Reshaping a minibinder against a Devosia Knr4/Smi1-like protein

The binder covered a surface of short strands and loops, with hydrophobic patches set among charged side chains, on a Knr4/Smi1-like domain-containing protein from an unclassified Devosia. All structures and binding effects described here were computed, not measured.

The target, possibly one domain of the full protein: MVTFFDPGPELDGAGGQRLERALGHALPGDYGAFLRSHNGGRPEPCYVPIPDFPGGIVDVQVLLGWGAKPQSSDIRWALPEVRARFPDDTLLPIAWDSSGNLFVLRFDDGRATAVEYADLLARPAEFHFVALSFTAFVNSLRSVPYS

The starting minibinder, 94 residues long: MEEVNPTRLTEEEARQMRELADRKLGAERFIRLVRDIVRDGLQDMGARMQAFLKDVELTKEERALIRQFAMVVQHQARRGLEAFERLLEFVFGV

Backbone model:
Amino acid sequence: MVTFFDPGPELDGAGGQRLERALGHALPGDYGAFLRSHNGGRPEPCYVPIPDFPGGIVDVQVLLGWGAKPQSSDIRWALPEVRARFPDDTLLPIAWDSSGNLFVLRFDDGRATAVEYADLLARPAEFHFVALSFTAFVNSLRSVPYS
Amino acid sequence: MEEVNPTRLTEEEARQMRELADRKLGAERFIRLVRDIVRDGLQDMGARMQAFLKDVELTKEERALIRQFAMVVQHQARRGLEAFERLLEFVFGV
């Protein structure tokens, strides 16, 4: 079971519509439900296995929200940055890891196709598959056995 | 592929992180960044790390080390300041 600490501000219908207009298409239902219920936050457990990735895991430091604080957790601020960086892709930033990289929802023809981990520190940036949906991504969050 | 340990560094990993900091990051600046994150910046650690690192050219192995270090920092910050200061002494001798 995943708990979301420090959730974002309540997202009303107008806020959801503004996000979809900024994005240019509808949100997948599962991610839309997350935004309505939590609108961001710090997940616990927070570790994500990434297949075919050196080291095998990363963390989710914070899930973004529409209008969330601090500003760097606000989709309104993160979405333009991702668009400017990746103008040929349709990506929605959904979370930071602790090292300065992002989790994104990838869209193809208006439909979400994957959650990916974007290694923004690589040159060029590298994308790694994480999960087929936001729900699968959240369900992959786990603790680690180390103490 | 073996999983990274997000809760502690080995002595070799600590030495490598110190060497990376000395060679490419500016060790004093980087230690200050990490201390600021622990005290004030846990809310937006990822964004702060990105802003610091965006212009540093890093190999694939160095990015992996930084990812592990960042996860260890996040873990230690949640366990309190005293444990965090012991980590800095272990890695950087400060």
């Amino acid at each position: 079971m995943v708990t979301f600490f420090d959730p974002g501000p309540e997202l009303d219908g107008a806020g959801g519509q503004r996000l979809e207009r900024a994005l240019g298409h509808a949100l997948p239902g599962d991610y839309g439900a997350f935004l309505r219920s939590h609108n961001g936050g710090r997940p616990e457990p927070c570790y994500v296995p990434i297949p075919d990735f050196p080291g095998g895991i990363v963390d989710v430091q914070v899930l973004l929200g529409w209008g969330a604080k601090p500003q760097s957790s606000d989709i309104r601020w993160a979405l333009p940055e991702v668009r400017a960086r990746f103008p040929d892709d349709t990506l929605l930033p959904i979370a930071w890891d602790s090292s300065g990289n992002l989790f994104v929802l990838r869209f193809d023809d208006g439909r979400a196709t994957a959650v990916e981990y974007a290694d923004l520190l690589a040159r060029p940036a590298e994308f790694h598959f994480v999960a087929l949906s936001f729900t699968a991504f959240v369900n992959s969050l786990r603790s680690v056995p180390y103490s | 592929m073996e999983e990274v340990n997000p809760t502690r560094l080995t002595e070799e990993e600590a030495r490598q992180m110190r060497e990376l900091a000395d060679r490419k990051l500016g060790a004093e600046r980087f230690i200050r960044l990490v201390r600021d994150i622990v005290r004030d910046g846990l809310q937006d650690m990822g964004a702060r790390m990105q802003a610091f690192l965006k212009d540093v050219e890093l190999t694939k192995e160095e990015r992996a080390l930084i990812r592990q270090f960042a996860m260890v920092v996040q873990h230690q910050a949640r366990r309190g300041l005293e444990a965090f200061e012991r980590l800095l002494e272990f890695v950087f001798g400060v």

The binder's N-terminal loop lay along target Gly55, Ile57 and Tyr146. Its third helix ran from target Gln61 past Trp96 to Arg123, and its fourth crossed Asp59, Ser98, Ser99 and Asp119. Each round was compared with the baseline, the best design so far. Substitutions always refer to the binder.

Round 1 tried Glu3→Leu + Gly46→Asn + Arg67→Leu. Glu3 had paired with target Arg142, and the Gly46 backbone had hydrogen-bonded to target Gln61. Arg67 had formed a salt bridge with target Asp119 while lying against Phe53, Ser99 and Tyr117. Predicted affinity fell sharply, and no reliable binding geometry emerged. Removing charged partners or crowding the glycine site could each have contributed.

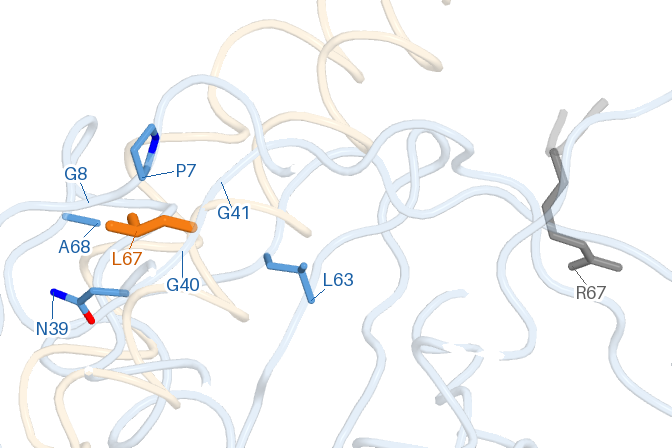
Arg67→Leu with the variant overlaid on the baseline pose, showing the old side chain in gray, the new one in orange and target residues, including Asn39, Leu63 and Ala68, in blue. In every panel, a dashed line is a polar contact in that particular model; the text counts only contacts that most of the models share.

Round 2 combined Gly46→Gln + Leu53→Tyr + Val56→Tyr. Gly46 had bonded to target Gln61, Leu53 had rested on target Leu121, and the Val56 backbone had bonded to target Arg123. The modelled interface deteriorated, leaving the binder's placement uncertain. Every replacement was larger, so crowding was a plausible cause.

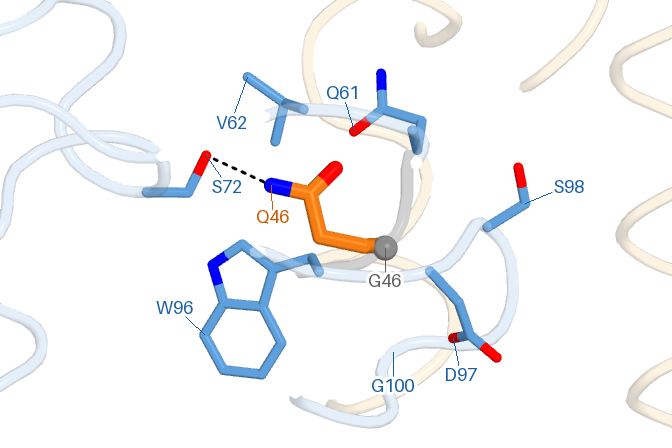
Gly46→Gln with target Gln61, Trp96 and Ser98.

Round 3 made Met71→Ile in the fourth helix, where methionine had reached target Tyr47, Ile57, Val58 and Asp59. The change was predicted to be tolerated, with no gain. The shorter, branched isoleucine kept only target Val58 and Asp59, suggesting that methionine's full reach was dispensable.

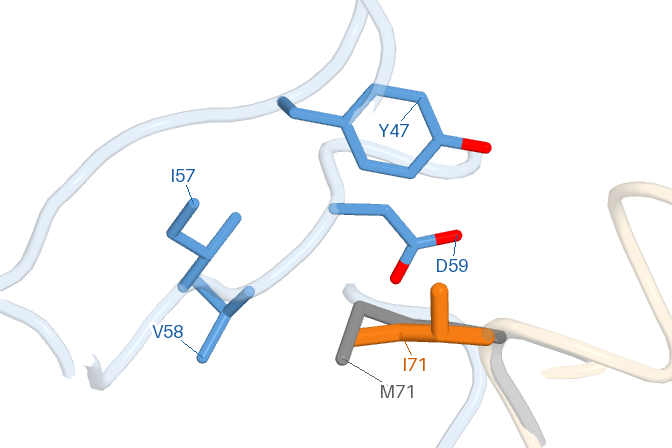
Met71→Ile with target Tyr47, Ile57, Val58 and Asp59.

Round 4 paired Asp44→Leu + Arg67→Lys. Asp44 had touched target Pro70, and Arg67 had bridged to target Asp119. The modelled interaction got weaker, and its geometry was unresolved. Keeping a positive charge at position 67 was not enough in this pair, although the new loop leucine could equally have been responsible.

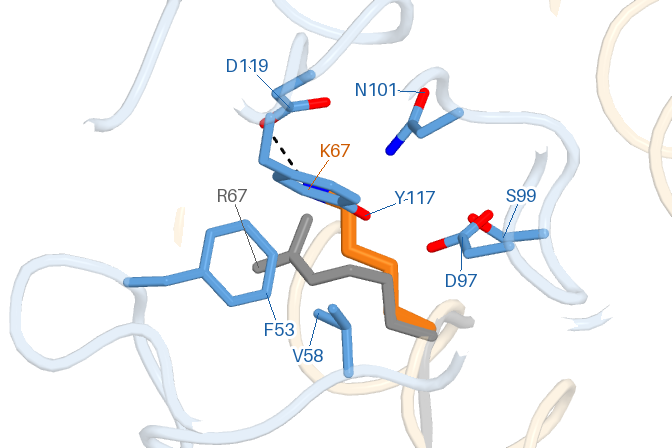
Arg67→Lys with target Phe53, Tyr117 and Asp119.

Round 5 tested Val4→Phe. Valine had contacted target Gly55 and Ile57, with a backbone-to-backbone hydrogen bond to the glycine. Predicted affinity held steady. Phenylalanine kept that bond and traded target Ile57 for Pro54, apparently an even exchange.

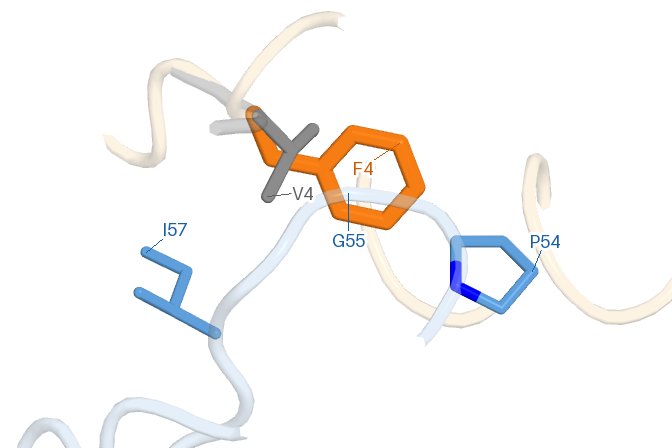
Val4→Phe with target Pro54, Gly55 and Ile57.

Round 6 introduced Gln50→Asp + Arg78→Leu. Gln50 had lain against target Trp96 and Gly100, and Arg78 against the like-charged target Arg42. The pair was computed to be unfavorable. Yet Asp50 kept its packing and gained a salt bridge to target Arg85, and hydrogen bonds appeared elsewhere, while Leu78 only grazed target Arg42. Lost packing or the cost of partly burying aspartate may have outweighed those gains.

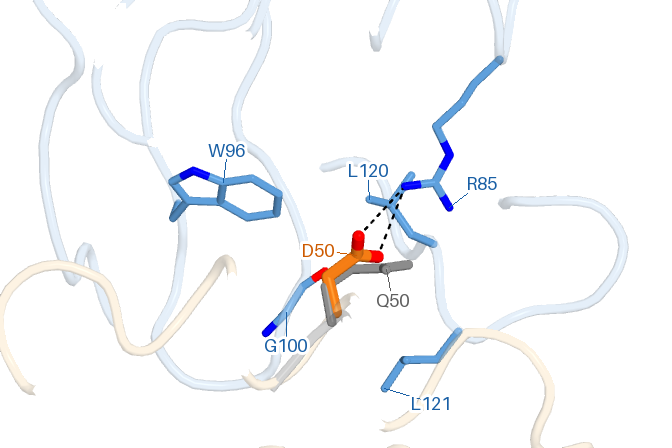
Gln50→Asp with target Arg85, Trp96 and Gly100.

In round 7 came Arg67→Met + Gln74→Leu. Arg67 had engaged target Asp119, Phe53, Ser99 and Tyr117, whereas Gln74 had only brushed target Asp59, Gln61 and Ser98. The modelled interaction was about as strong as before. Met67 retained target Phe53 and Ser99, and Leu74 settled against target Gln61. The salt bridge was thus expendable here, perhaps because the added packing compensated.

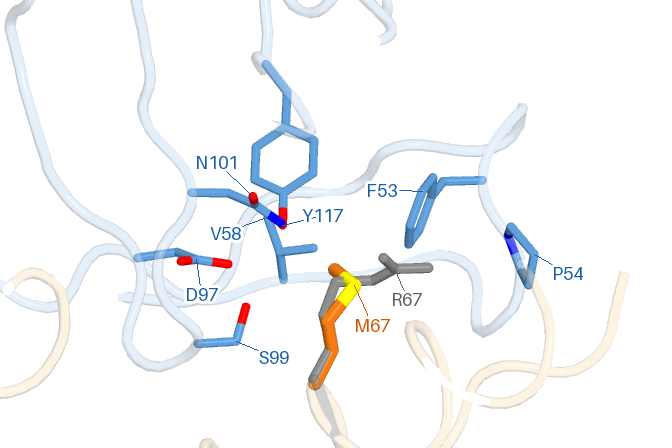
Arg67→Met with target Phe53, Ser99 and Tyr117.

Round 8 made Glu2→Asp at a loop position with no lasting target contact. The substitution was computed to be neutral. Aspartate kept the charge and merely skimmed target Gly55, so little had changed.

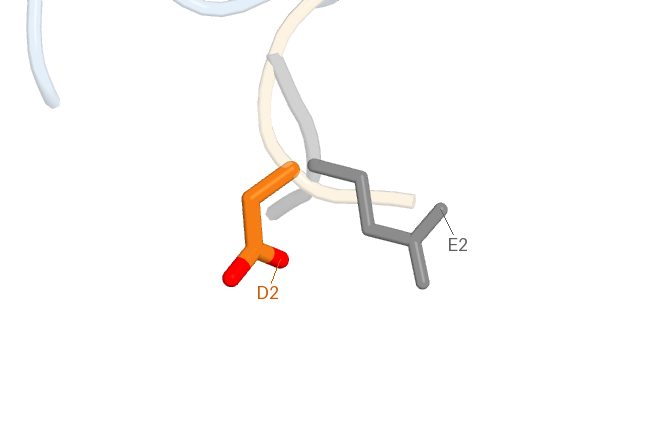
Glu2→Asp, with no target residue near enough to draw.

Round 9 joined Pro6→Tyr + Gln50→Gly + Val56→Glu. Pro6 had nestled among target Tyr47, Ile57, Val144 and Tyr146. Gln50 had covered target Trp96 and Gly100, and Val56 had bonded to target Arg123. Predicted affinity stayed about level. Tyr6 made no stable contact, and Gly50 and Glu56 hardly reached the target. The contacts did not explain why these losses cost so little.

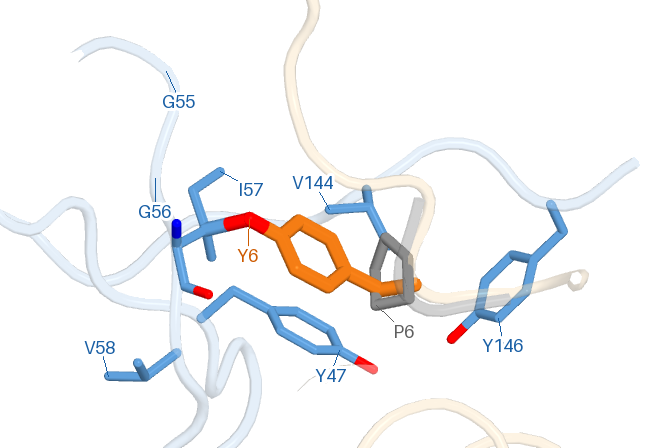
Pro6→Tyr with target Tyr47, Ile57, Val144 and Tyr146.

Round 10 took Val56→Glu alone, in the loop whose backbone bonded to target Arg123. The modelled interface improved, and this design became the baseline. Glu56 kept the same bond without forming a salt bridge. Longer-range attraction to the arginine was possible, but no new contact accounted for the gain.

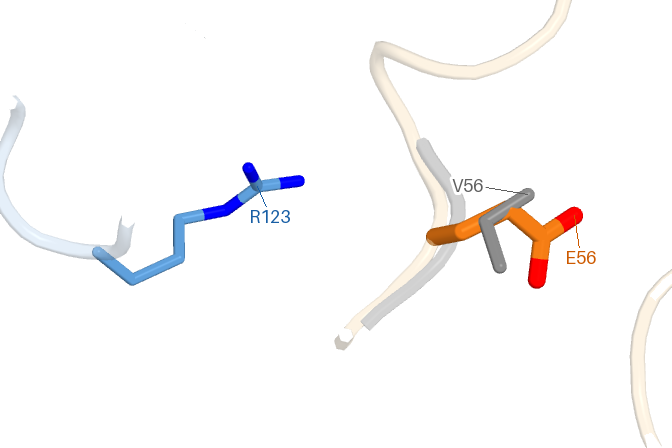
Val56→Glu with target Arg123.

Round 11 tested Gly80→Ser, at a loop residue that had made no persistent target contact. The modelled interface was essentially unchanged. Serine also stayed clear of the target, and the loop seemed to have room for it.

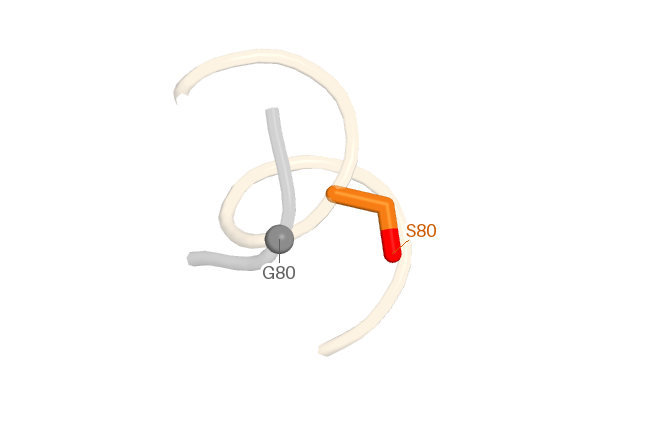
Gly80→Ser, with no target residue within drawing range.

Round 12 combined Glu56→Val + Arg63→Gln + Ile66→His. Glu56 had bonded to target Arg123, and Ile66 had grazed target Ser99. Arg63 had formed salt bridges with target Asp119 and Glu126 while resting on Leu121 and Ala122. Predicted affinity fell. Val56 kept the backbone bond, His66 bonded to the target Ser99 backbone, and binder Lys60 picked up target Glu126, but Gln63 retained only target Ala122. Neutralizing an arginine beside an acidic patch was a likely cost, though it was not tested alone.

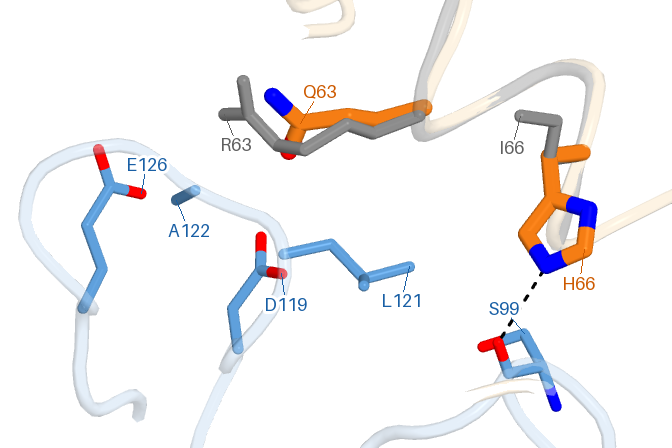
Arg63→Gln + Ile66→His with target Ser99, Asp119, Ala122 and Glu126.

Round 13 tried Glu2→Phe + Leu53→Pro + Arg63→Leu. Glu2 had lacked a regular partner, Leu53 had touched target Leu121, and Arg63 had paired with target Asp119 and Glu126. The set was predicted to be severely damaging, and no dependable pose was found. Proline may have disrupted the third helix, and leucine could not have replaced arginine's salt bridges.

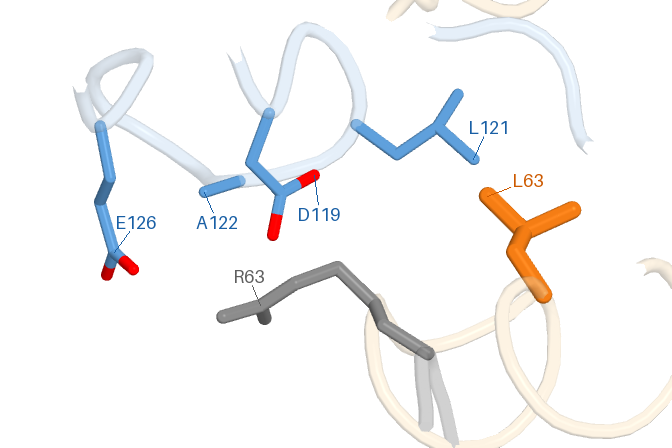
Arg63→Leu overlaid on the baseline pose, with target Asp119, Leu121, Ala122 and Glu126.

Round 14 made Glu3→Thr + Arg67→Tyr + Met71→Glu. Glu3 had no stable contact in this baseline, Arg67 had bridged to target Asp119, and Met71 had lain on target Tyr47, Ile57, Val58 and Asp59. The modelled interaction got much weaker, with no trustworthy placement. Glutamate would have brought negative charge to a largely hydrophobic patch beside target Asp59, and a rigid tyrosine may have fitted poorly.

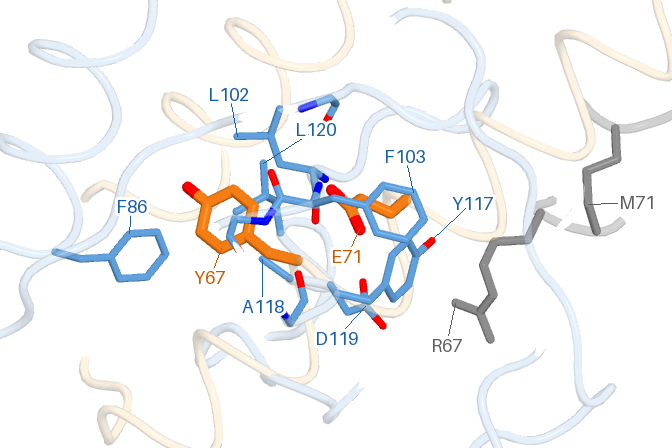
Arg67→Tyr + Met71→Glu overlaid on the baseline pose, with target Phe103, Tyr117 and Asp119 among the residues drawn.

Round 15 paired Leu65→Ile + Gln74→Lys. Leu65 had no sustained target contact, while Gln74 had hydrogen-bonded to target Ser98 in this baseline. Predicted affinity rose, and both substitutions were carried forward. Lys74 formed a salt bridge with target Asp59, and binder Glu3 regained target Arg142. Since Ile65 stayed off the interface, lysine's complementary charge was the likelier contributor, though the two were not separated.

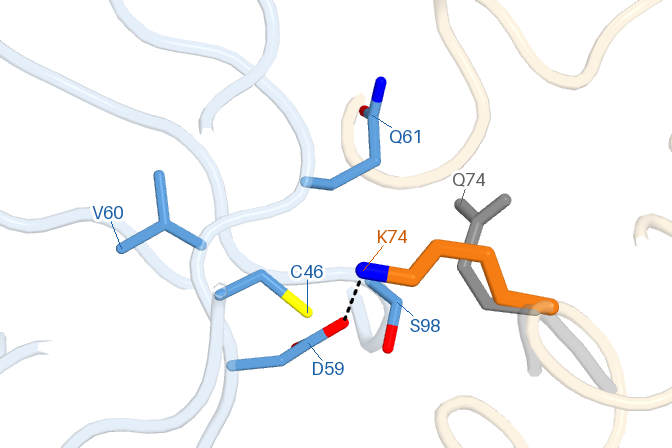
Gln74→Lys with target Asp59, Val60, Gln61 and Ser98.

Round 16 tested Ile66→Val + Ala70→Thr. Ile66 had brushed target Ser99, and Ala70 had sat against target Ser98 and Ser99. The modelled interface deteriorated markedly. Thr70 still touched both serines, but Val66 lost contact. Binder Arg67 lost target Tyr117 and Met71 lost its backbone bond to target Ser98, although Arg78 gained a salt bridge to target Glu44. The branched threonine may have nudged the helix away from a tight spot.

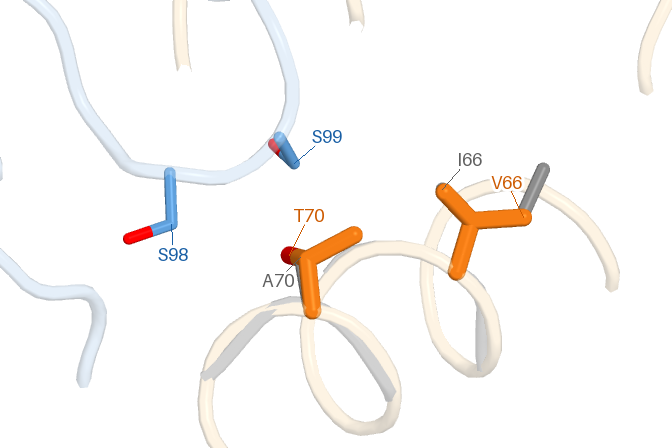
Ile66→Val + Ala70→Thr with target Ser98 and Ser99.

Round 17 combined Glu13→Gln + Glu56→Val + Gly80→Ser. Of the old residues, only Glu56 had consistently touched the target, through its backbone bond to Arg123. The set was predicted to be strongly advantageous and became the baseline. Gln13 and Ser80 stayed off the interface, and Val56 only grazed target Arg123. Elsewhere, binder Leu58 met target Leu121, Lys74 bonded to the target Val60 backbone, and Arg78 paired with target Glu44, while some peripheral packing was lost. A subtle repositioning may have helped, but no single substitution could be credited. Ser80 alone had been neutral, and valine reversed an earlier gain, suggesting that context mattered.

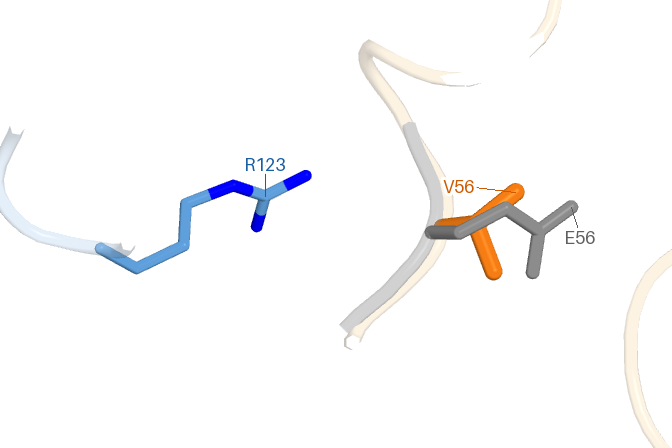
Glu56→Val with target Arg123.

That design was the best overall, with a confidently modelled interface and far higher predicted affinity than the start. It carried Glu13→Gln + Leu65→Ile + Gln74→Lys + Gly80→Ser, with Val56 restored.

Its sequence: MEEVNPTRLTEEQARQMRELADRKLGAERFIRLVRDIVRDGLQDMGARMQAFLKDVELTKEERAIIRQFAMVVKHQARRSLEAFERLLEFVFGV

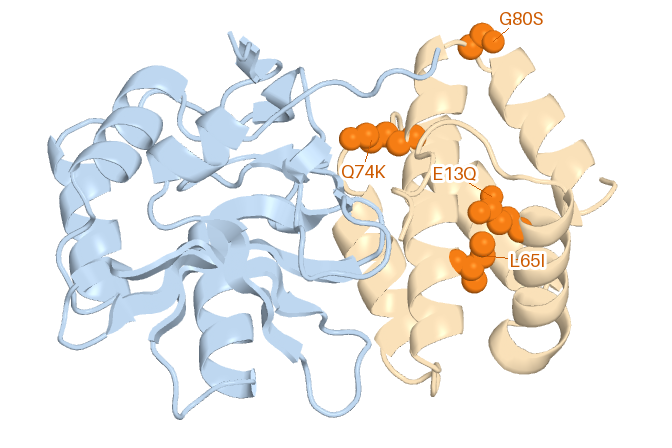
The final complex, with the target in pale blue, the binder in pale orange and side chains that differ from the start as orange spheres.

Overall, the predictions favored long, positive side chains along the binder's fourth helix: Arg63 facing target Asp119 and Glu126, Lys74 facing target Asp59, and Arg67 facing target Asp119, though methionine at 67 was tolerated alongside Leu74. They favored a small Ala70 against the target's serines and a hydrophobic methionine or isoleucine at 71. In the third helix, the preferred designs kept Gly46 at target Gln61 and Leu53 on target Leu121. The N-terminal loop was more forgiving, and the preference at position 56 appeared to depend on context.

The changes to avoid, all inferred from combined substitutions, were added bulk at 46 or 70, proline at 53, loss of charge at 63 and an acid at 71. A new salt bridge alone was no guarantee of higher predicted affinity.